Fitting a minibinder to a DUF4143 domain

A site rich in leucine, isoleucine and aromatic rings, with charged and polar groups among them, poses a double problem: a binder must cover the oily surface without burying polar atoms that find no partner. The target here, a DUF4143 domain-containing protein from Methanospirillum, offered such a site to an 81-residue helical minibinder. Every structure and outcome below came from computational prediction, and no binding was measured.

Target sequence: MIRYLSYLEDAFLLFSVSHYDTSIKRQIQKAKKLYCIDHGMMQAVSFRFSNDTRRIYENIAYIALLRQGNEIYYWQDEKGHEVDFVIKARDVPIRLIQVSVDISDPITREREKNGLLSAMNNFGLHEGLVITTDKFDEENFSGRKITYLPLWFWLLTGELHELNSINS

Starting binder: MTEKEKKAFELMAKIKQFAQDLLDDEENDDEKNNKVYDELKQEFIELAKDRLPPELAGMYFFIIAVIAVADEEERLERENQ

Each trial altered the best design so far, called the incumbent, and was compared with it. Residues belong to the binder unless marked as the target's.

Trial 1 changed Ala8 to Arg in the first helix, where the methyl group lay against target Trp152 and Leu156. The variant was predicted to bind far worse and had no reliable placement on the target. A long, charged side chain probably could not fit this close, nonpolar contact.

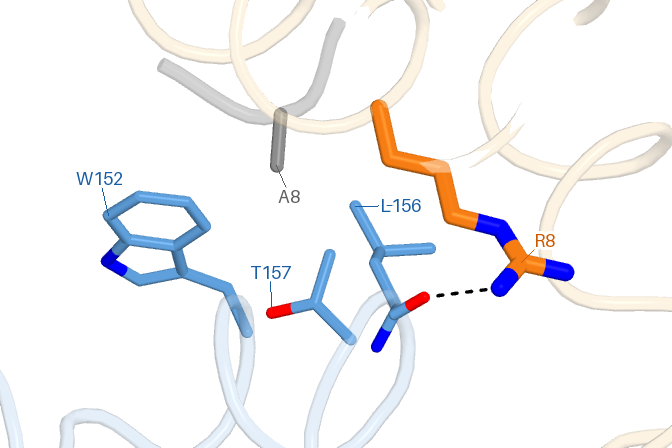
Ala8 to Arg near target Trp152, Leu156 and Thr157, with the old side chain gray, the new one orange and target residues blue. The close-ups each come from a single predicted structure, whose polar contacts are dashed; the discussion ignores those that don't recur across predictions.

Trial 2 changed Phe18 to Tyr, also in the first helix, replacing a ring that rested on target Ile28. This design scored above the start and became the incumbent. The tyrosine only grazed target Ile24, while Ile67 gained contact with target Arg48. A hydroxyl may suit a partly exposed position, though the contacts gave no clear explanation.

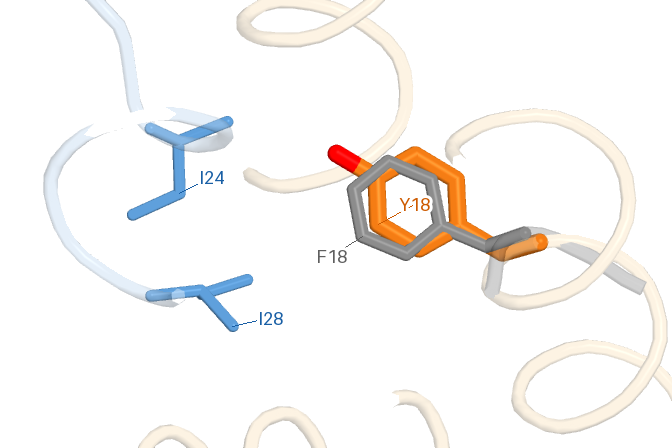
Phe18 to Tyr near target Ile24 and Ile28.

Trial 3 combined Arg51 to Lys with Ile67 to Val. The loop arginine touched target Gln68 and Leu155 and hydrogen-bonded to the backbone of target Trp154; the isoleucine, in the third helix, met target Phe47 and Arg48. The pair scored below the incumbent. Lysine kept a backbone-mediated bond to target Arg67 but reached the backbone of target Gly158 instead of Trp154, and valine lost target Phe47. Either shorter side chain could have been responsible.

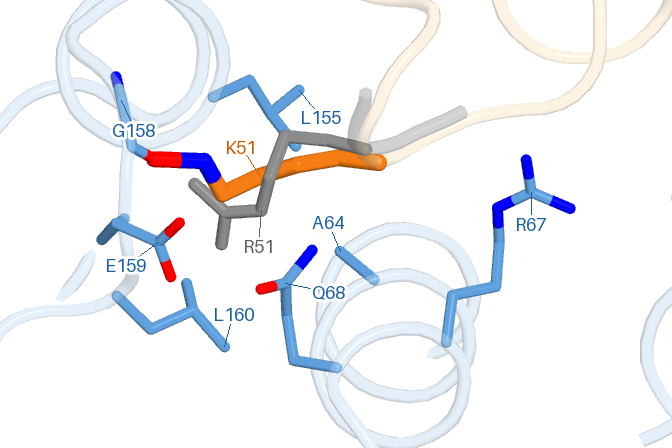
Arg51 to Lys near target Arg67, Gln68, Leu155 and Gly158.

In trial 4, Asp25 to Gly accompanied Ala48 to Glu. The loop aspartate bonded through its backbone to target Lys25, and the second-helix alanine brushed target Leu156. Predicted binding was far worse, and the model could not settle on a complex. A charge beside the leucine or a looser loop might have been the cause.

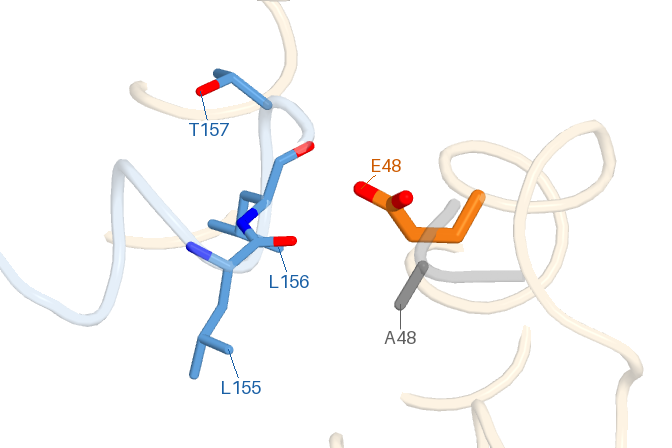
Ala48 to Glu near target Leu155, Leu156 and Thr157.

Trial 5 paired Leu22 to Gln with Ile67 to Glu. The first-helix leucine touched target Lys25 and formed a backbone hydrogen bond with it, while the isoleucine still lay on target Phe47 and Arg48. The result was predicted to bind better, and both changes were kept. Glutamine preserved the leucine's contacts, glutamate lightly touched target Thr53 and Tyr57, and Asp25 and Asn28 lost their bonds to target Lys25. These contacts did not account for the gain.

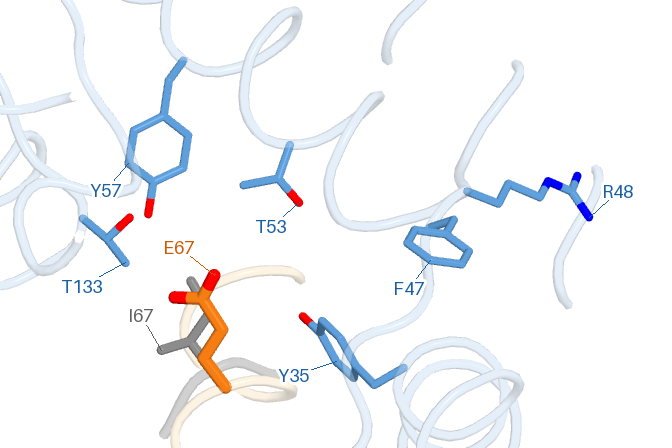
Ile67 to Glu near target Phe47, Arg48, Thr53 and Tyr57.

Trial 6 made two changes in the third helix, Tyr60 to Val and Glu77 to Lys. The tyrosine sat among target Tyr57, Ile60, Leu151, Trp152 and Leu155 and hydrogen-bonded to the tryptophan's backbone; the glutamate had no lasting partner. The variant scored far below the incumbent. Valine reached only target Ile60, lysine grazed target Gln43, and Ala8 lost target Trp152. Removing the ring and its hydroxyl from that pocket was the likelier cause, although it was not tested alone.

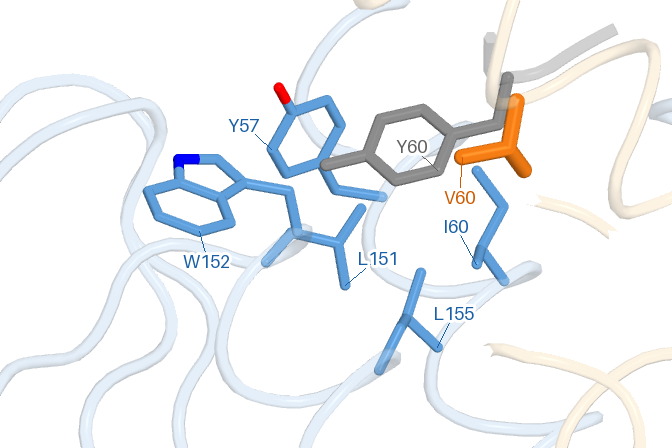
Tyr60 to Val among target Tyr57, Ile60, Leu151, Trp152 and Leu155.

Trial 7 introduced Leu11 to Ile and Glu67 to Tyr. Both old residues made only slight contact, the first-helix leucine with target Leu156 and the glutamate with target Thr53 and Tyr57. This design was predicted to bind better and became the incumbent. The binder shifted, isoleucine kept the light touch, and tyrosine hydrogen-bonded to target Thr53. That bond may have helped, but the credit belonged to the pair.

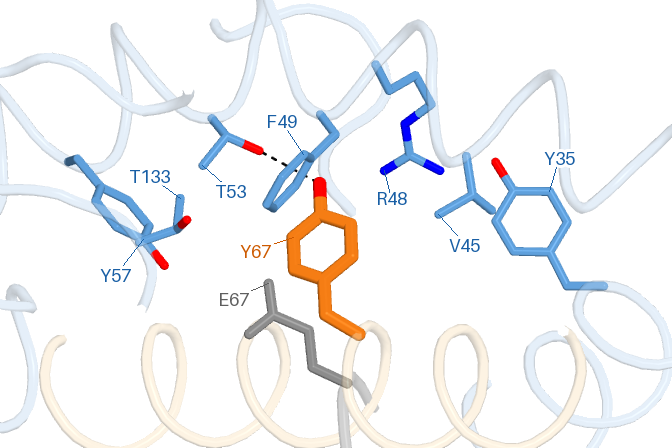
Glu67 to Tyr near target Arg48, Thr53 and Tyr57.

Trial 8 changed Tyr37 to Phe in the second helix, at a position that by then had no consistent target contact. It scored about level with the incumbent, which was retained. In a shifted complex, the phenylalanine met target Ile24, Phe62 met target Ala31, and Val66 met target Phe47. Extra contact in this region apparently added little.

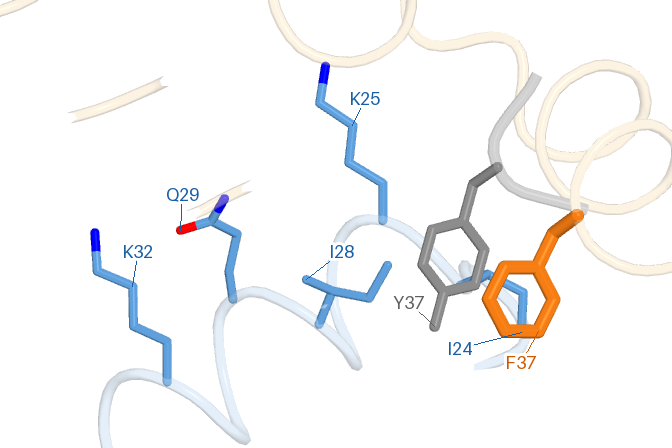
Tyr37 to Phe near target Ile24 and Ile28.

Trial 9 joined Glu5 to Ile with Leu47 to Met. The first-helix glutamate lay against target Phe153 and Thr157, and the second-helix leucine skimmed target Leu156. Together they were predicted to bind worse. Methionine made fuller contact with that leucine, but isoleucine lost the threonine, the binder moved, and Arg51 lost its bond to the backbone of target Leu155. The losses perhaps outweighed the added packing.

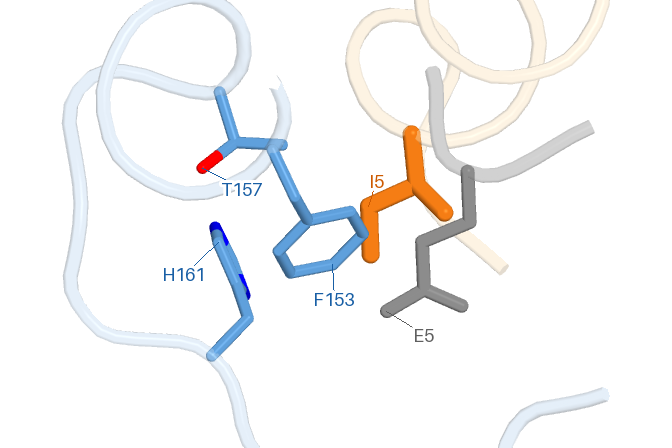
Glu5 to Ile near target Phe153 and Thr157.

Trial 10 tested Phe9 to Tyr with Tyr18 to Arg. The phenylalanine nestled among target Phe136, Trp152 and Phe153, whereas Tyr18 had no regular partner. Predicted binding was essentially unchanged, so neither change was adopted. Despite a shift, Tyr9 kept the same aromatic neighbors, Arg18 stayed free, and Tyr67 gained target Phe47. The aromatic cluster seemed to accept either ring.

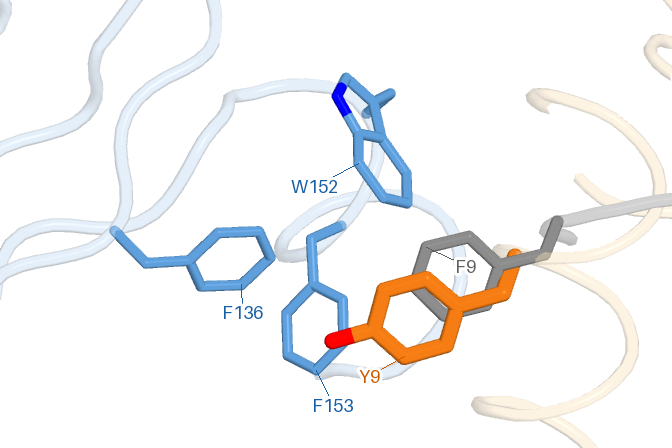
Phe9 to Tyr among target Phe136, Trp152 and Phe153.

Trial 11 changed Ile11 to Thr, where the isoleucine just reached target Leu156. The variant scored below the incumbent. Threonine lost that contact, and the binder shifted, gaining hydrogen bonds from Asn28 and Asp30 to target Lys25 and Ser23. Since leucine and isoleucine had both served here, a larger nonpolar side chain probably helped, possibly by supporting the binder's own fold.

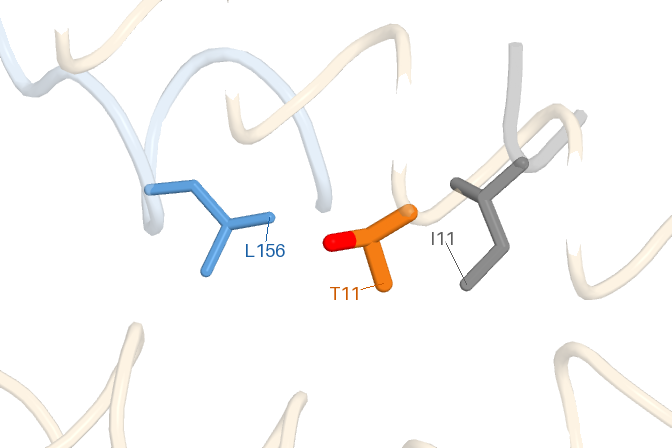
Ile11 to Thr near target Leu156.

Trial 12 coupled Ala8 to Gly with Tyr67 to Leu. The alanine rested on target Trp152 and Leu156, and the tyrosine bonded to target Thr53. The design scored about the same, and the incumbent stayed. Glycine touched its neighbors only faintly and leucine grazed target Tyr57. As the binder shifted, Phe44 moved from target Leu156 to Trp152 and Leu47 settled onto Leu156, perhaps compensating. The bond to target Thr53 thus appeared dispensable.

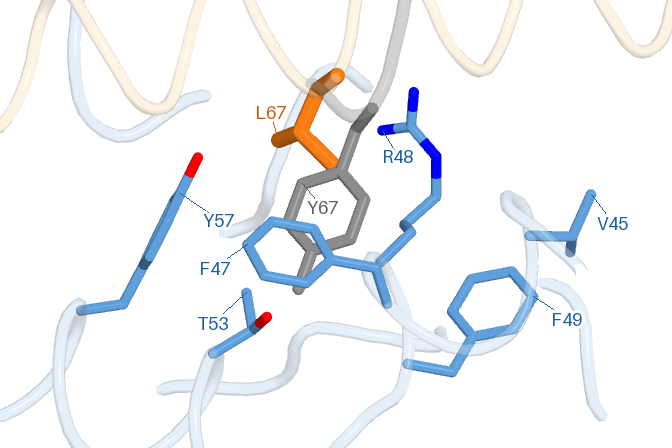
Tyr67 to Leu near target Phe47, Thr53 and Tyr57.

In trial 13, Asp38 to Asn came with Ile63 to Glu. The second-helix aspartate had no stable contact, and the third-helix isoleucine brushed target Ile56 and Tyr57. The pair was predicted to bind worse. Asparagine grazed target Ile24 and glutamate hydrogen-bonded to target Tyr35, but the binder moved and Tyr67 lost its bond. A carboxylate beside nonpolar residues may have cost more than its new bond returned.

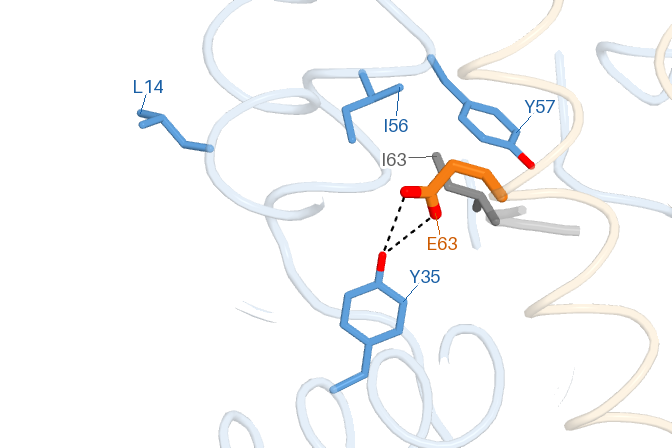
Ile63 to Glu near target Tyr35, Ile56 and Tyr57.

Trial 14 combined Asn28 to Glu, in a loop, with Tyr37 to Phe; neither old residue touched the target consistently. It scored below the incumbent. In the shifted complex, phenylalanine lay on target Ile24 and Ile28, and glutamate found no partner. Because Phe37 alone had been neutral, suspicion fell on the glutamate, though no contact explained its effect.

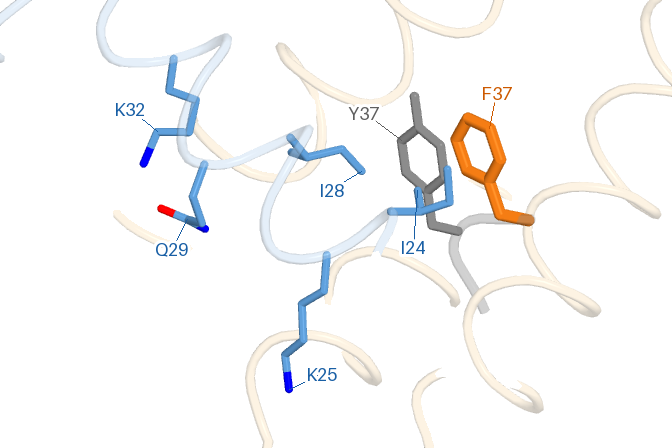
Tyr37 to Phe near target Ile24, Lys25 and Ile28.

Trial 15 made the changes Met12 to Ala and Phe44 to Gln. The first-helix methionine covered target Trp152, and the second-helix phenylalanine covered target Leu156. The variant was predicted to bind far worse and yielded no trustworthy complex. Losing two large nonpolar side chains probably uncovered this patch or weakened the binder's core; their separate shares were unknown.

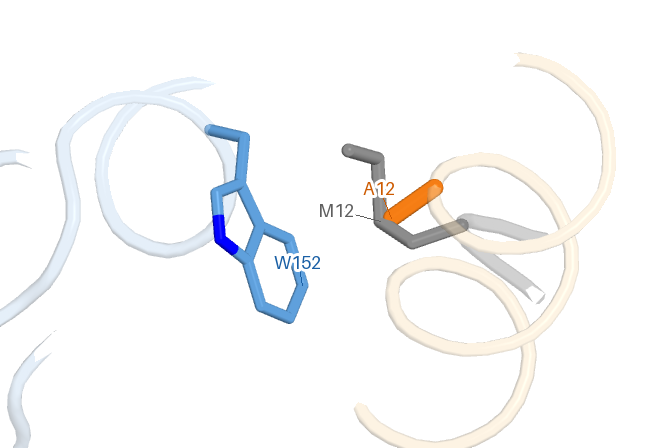
Met12 to Ala beside target Trp152.

Trial 16 paired Pro53 to Asn with Val69 to Gln. The loop proline leaned on target Arg67, while the third-helix valine had no persistent contact. This design scored below the incumbent. The binder shifted, glutamine reached target Ile28, and asparagine retained little contact with the arginine. Proline's rigidity may have helped hold the loop against the target.

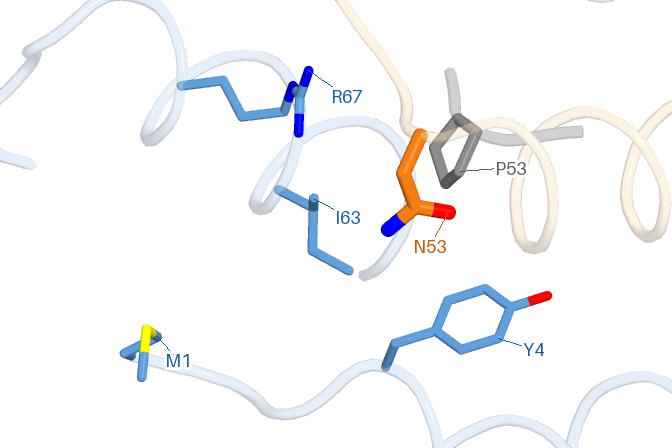
Pro53 to Asn near target Ile63 and Arg67.

Trial 17 changed Leu52 to Met in the same loop, where leucine fitted among target Ile60, Ile63, Ala64 and Leu155. It was predicted to bind worse. Methionine kept those neighbors, but the binder moved and Arg51 lost its bond to the backbone of target Leu155. Branched leucine probably seated the loop better than a flexible, unbranched chain.

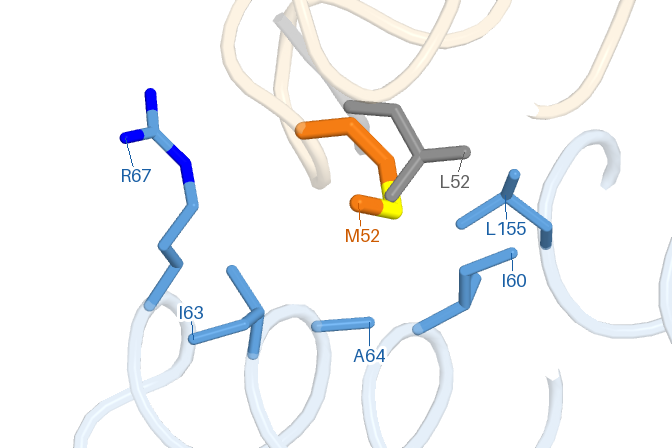
Leu52 to Met among target Ile60, Ile63, Ala64 and Leu155.

The best design overall came from trial 7 and carried Leu11 to Ile, Phe18 to Tyr, Leu22 to Gln and Ile67 to Tyr. It scored far above the start, and its interface was predicted with confidence.

Final binder: MTEKEKKAFEIMAKIKQYAQDQLDDEENDDEKNNKVYDELKQEFIELAKDRLPPELAGMYFFIIAVYAVADEEERLERENQ

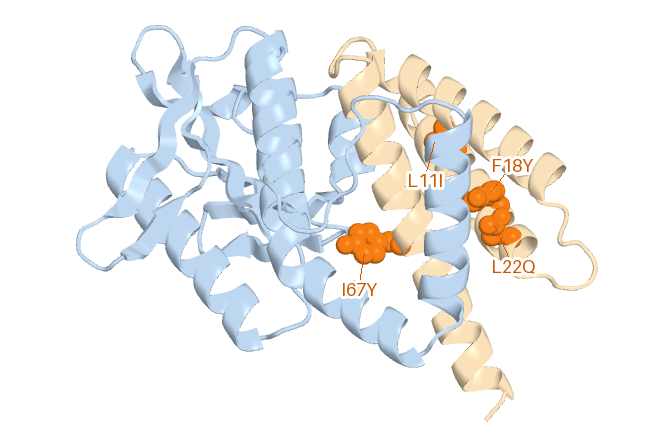
The final complex, with the target pale blue, the binder pale orange and side chains that differ from the start as orange spheres.

The predictions favored a binder that closely covers the nonpolar surface around target Trp152, Leu155 and Leu156. That called for a small residue at binder position 8, an aromatic ring at 9, and nonpolar bulk at 11 and probably at 12 and 44. Tyr60 appeared to anchor the interface with both ring and hydroxyl. The neighboring loop did best with Arg51 bonding to the target backbone, Leu52 filling a hydrophobic recess and Pro53 against target Arg67. Positions 18 and 67 were more permissive, although tyrosine served well at both.

The predictions argued against a large charged residue at position 8 and, less firmly because those changes came in pairs, against acids at 48 and 63 or shrinking Tyr60. Added contacts near target Ser23 to Ile28 brought no dependable gain, so preserving the close fit around target Trp152 took priority over enlarging the interface.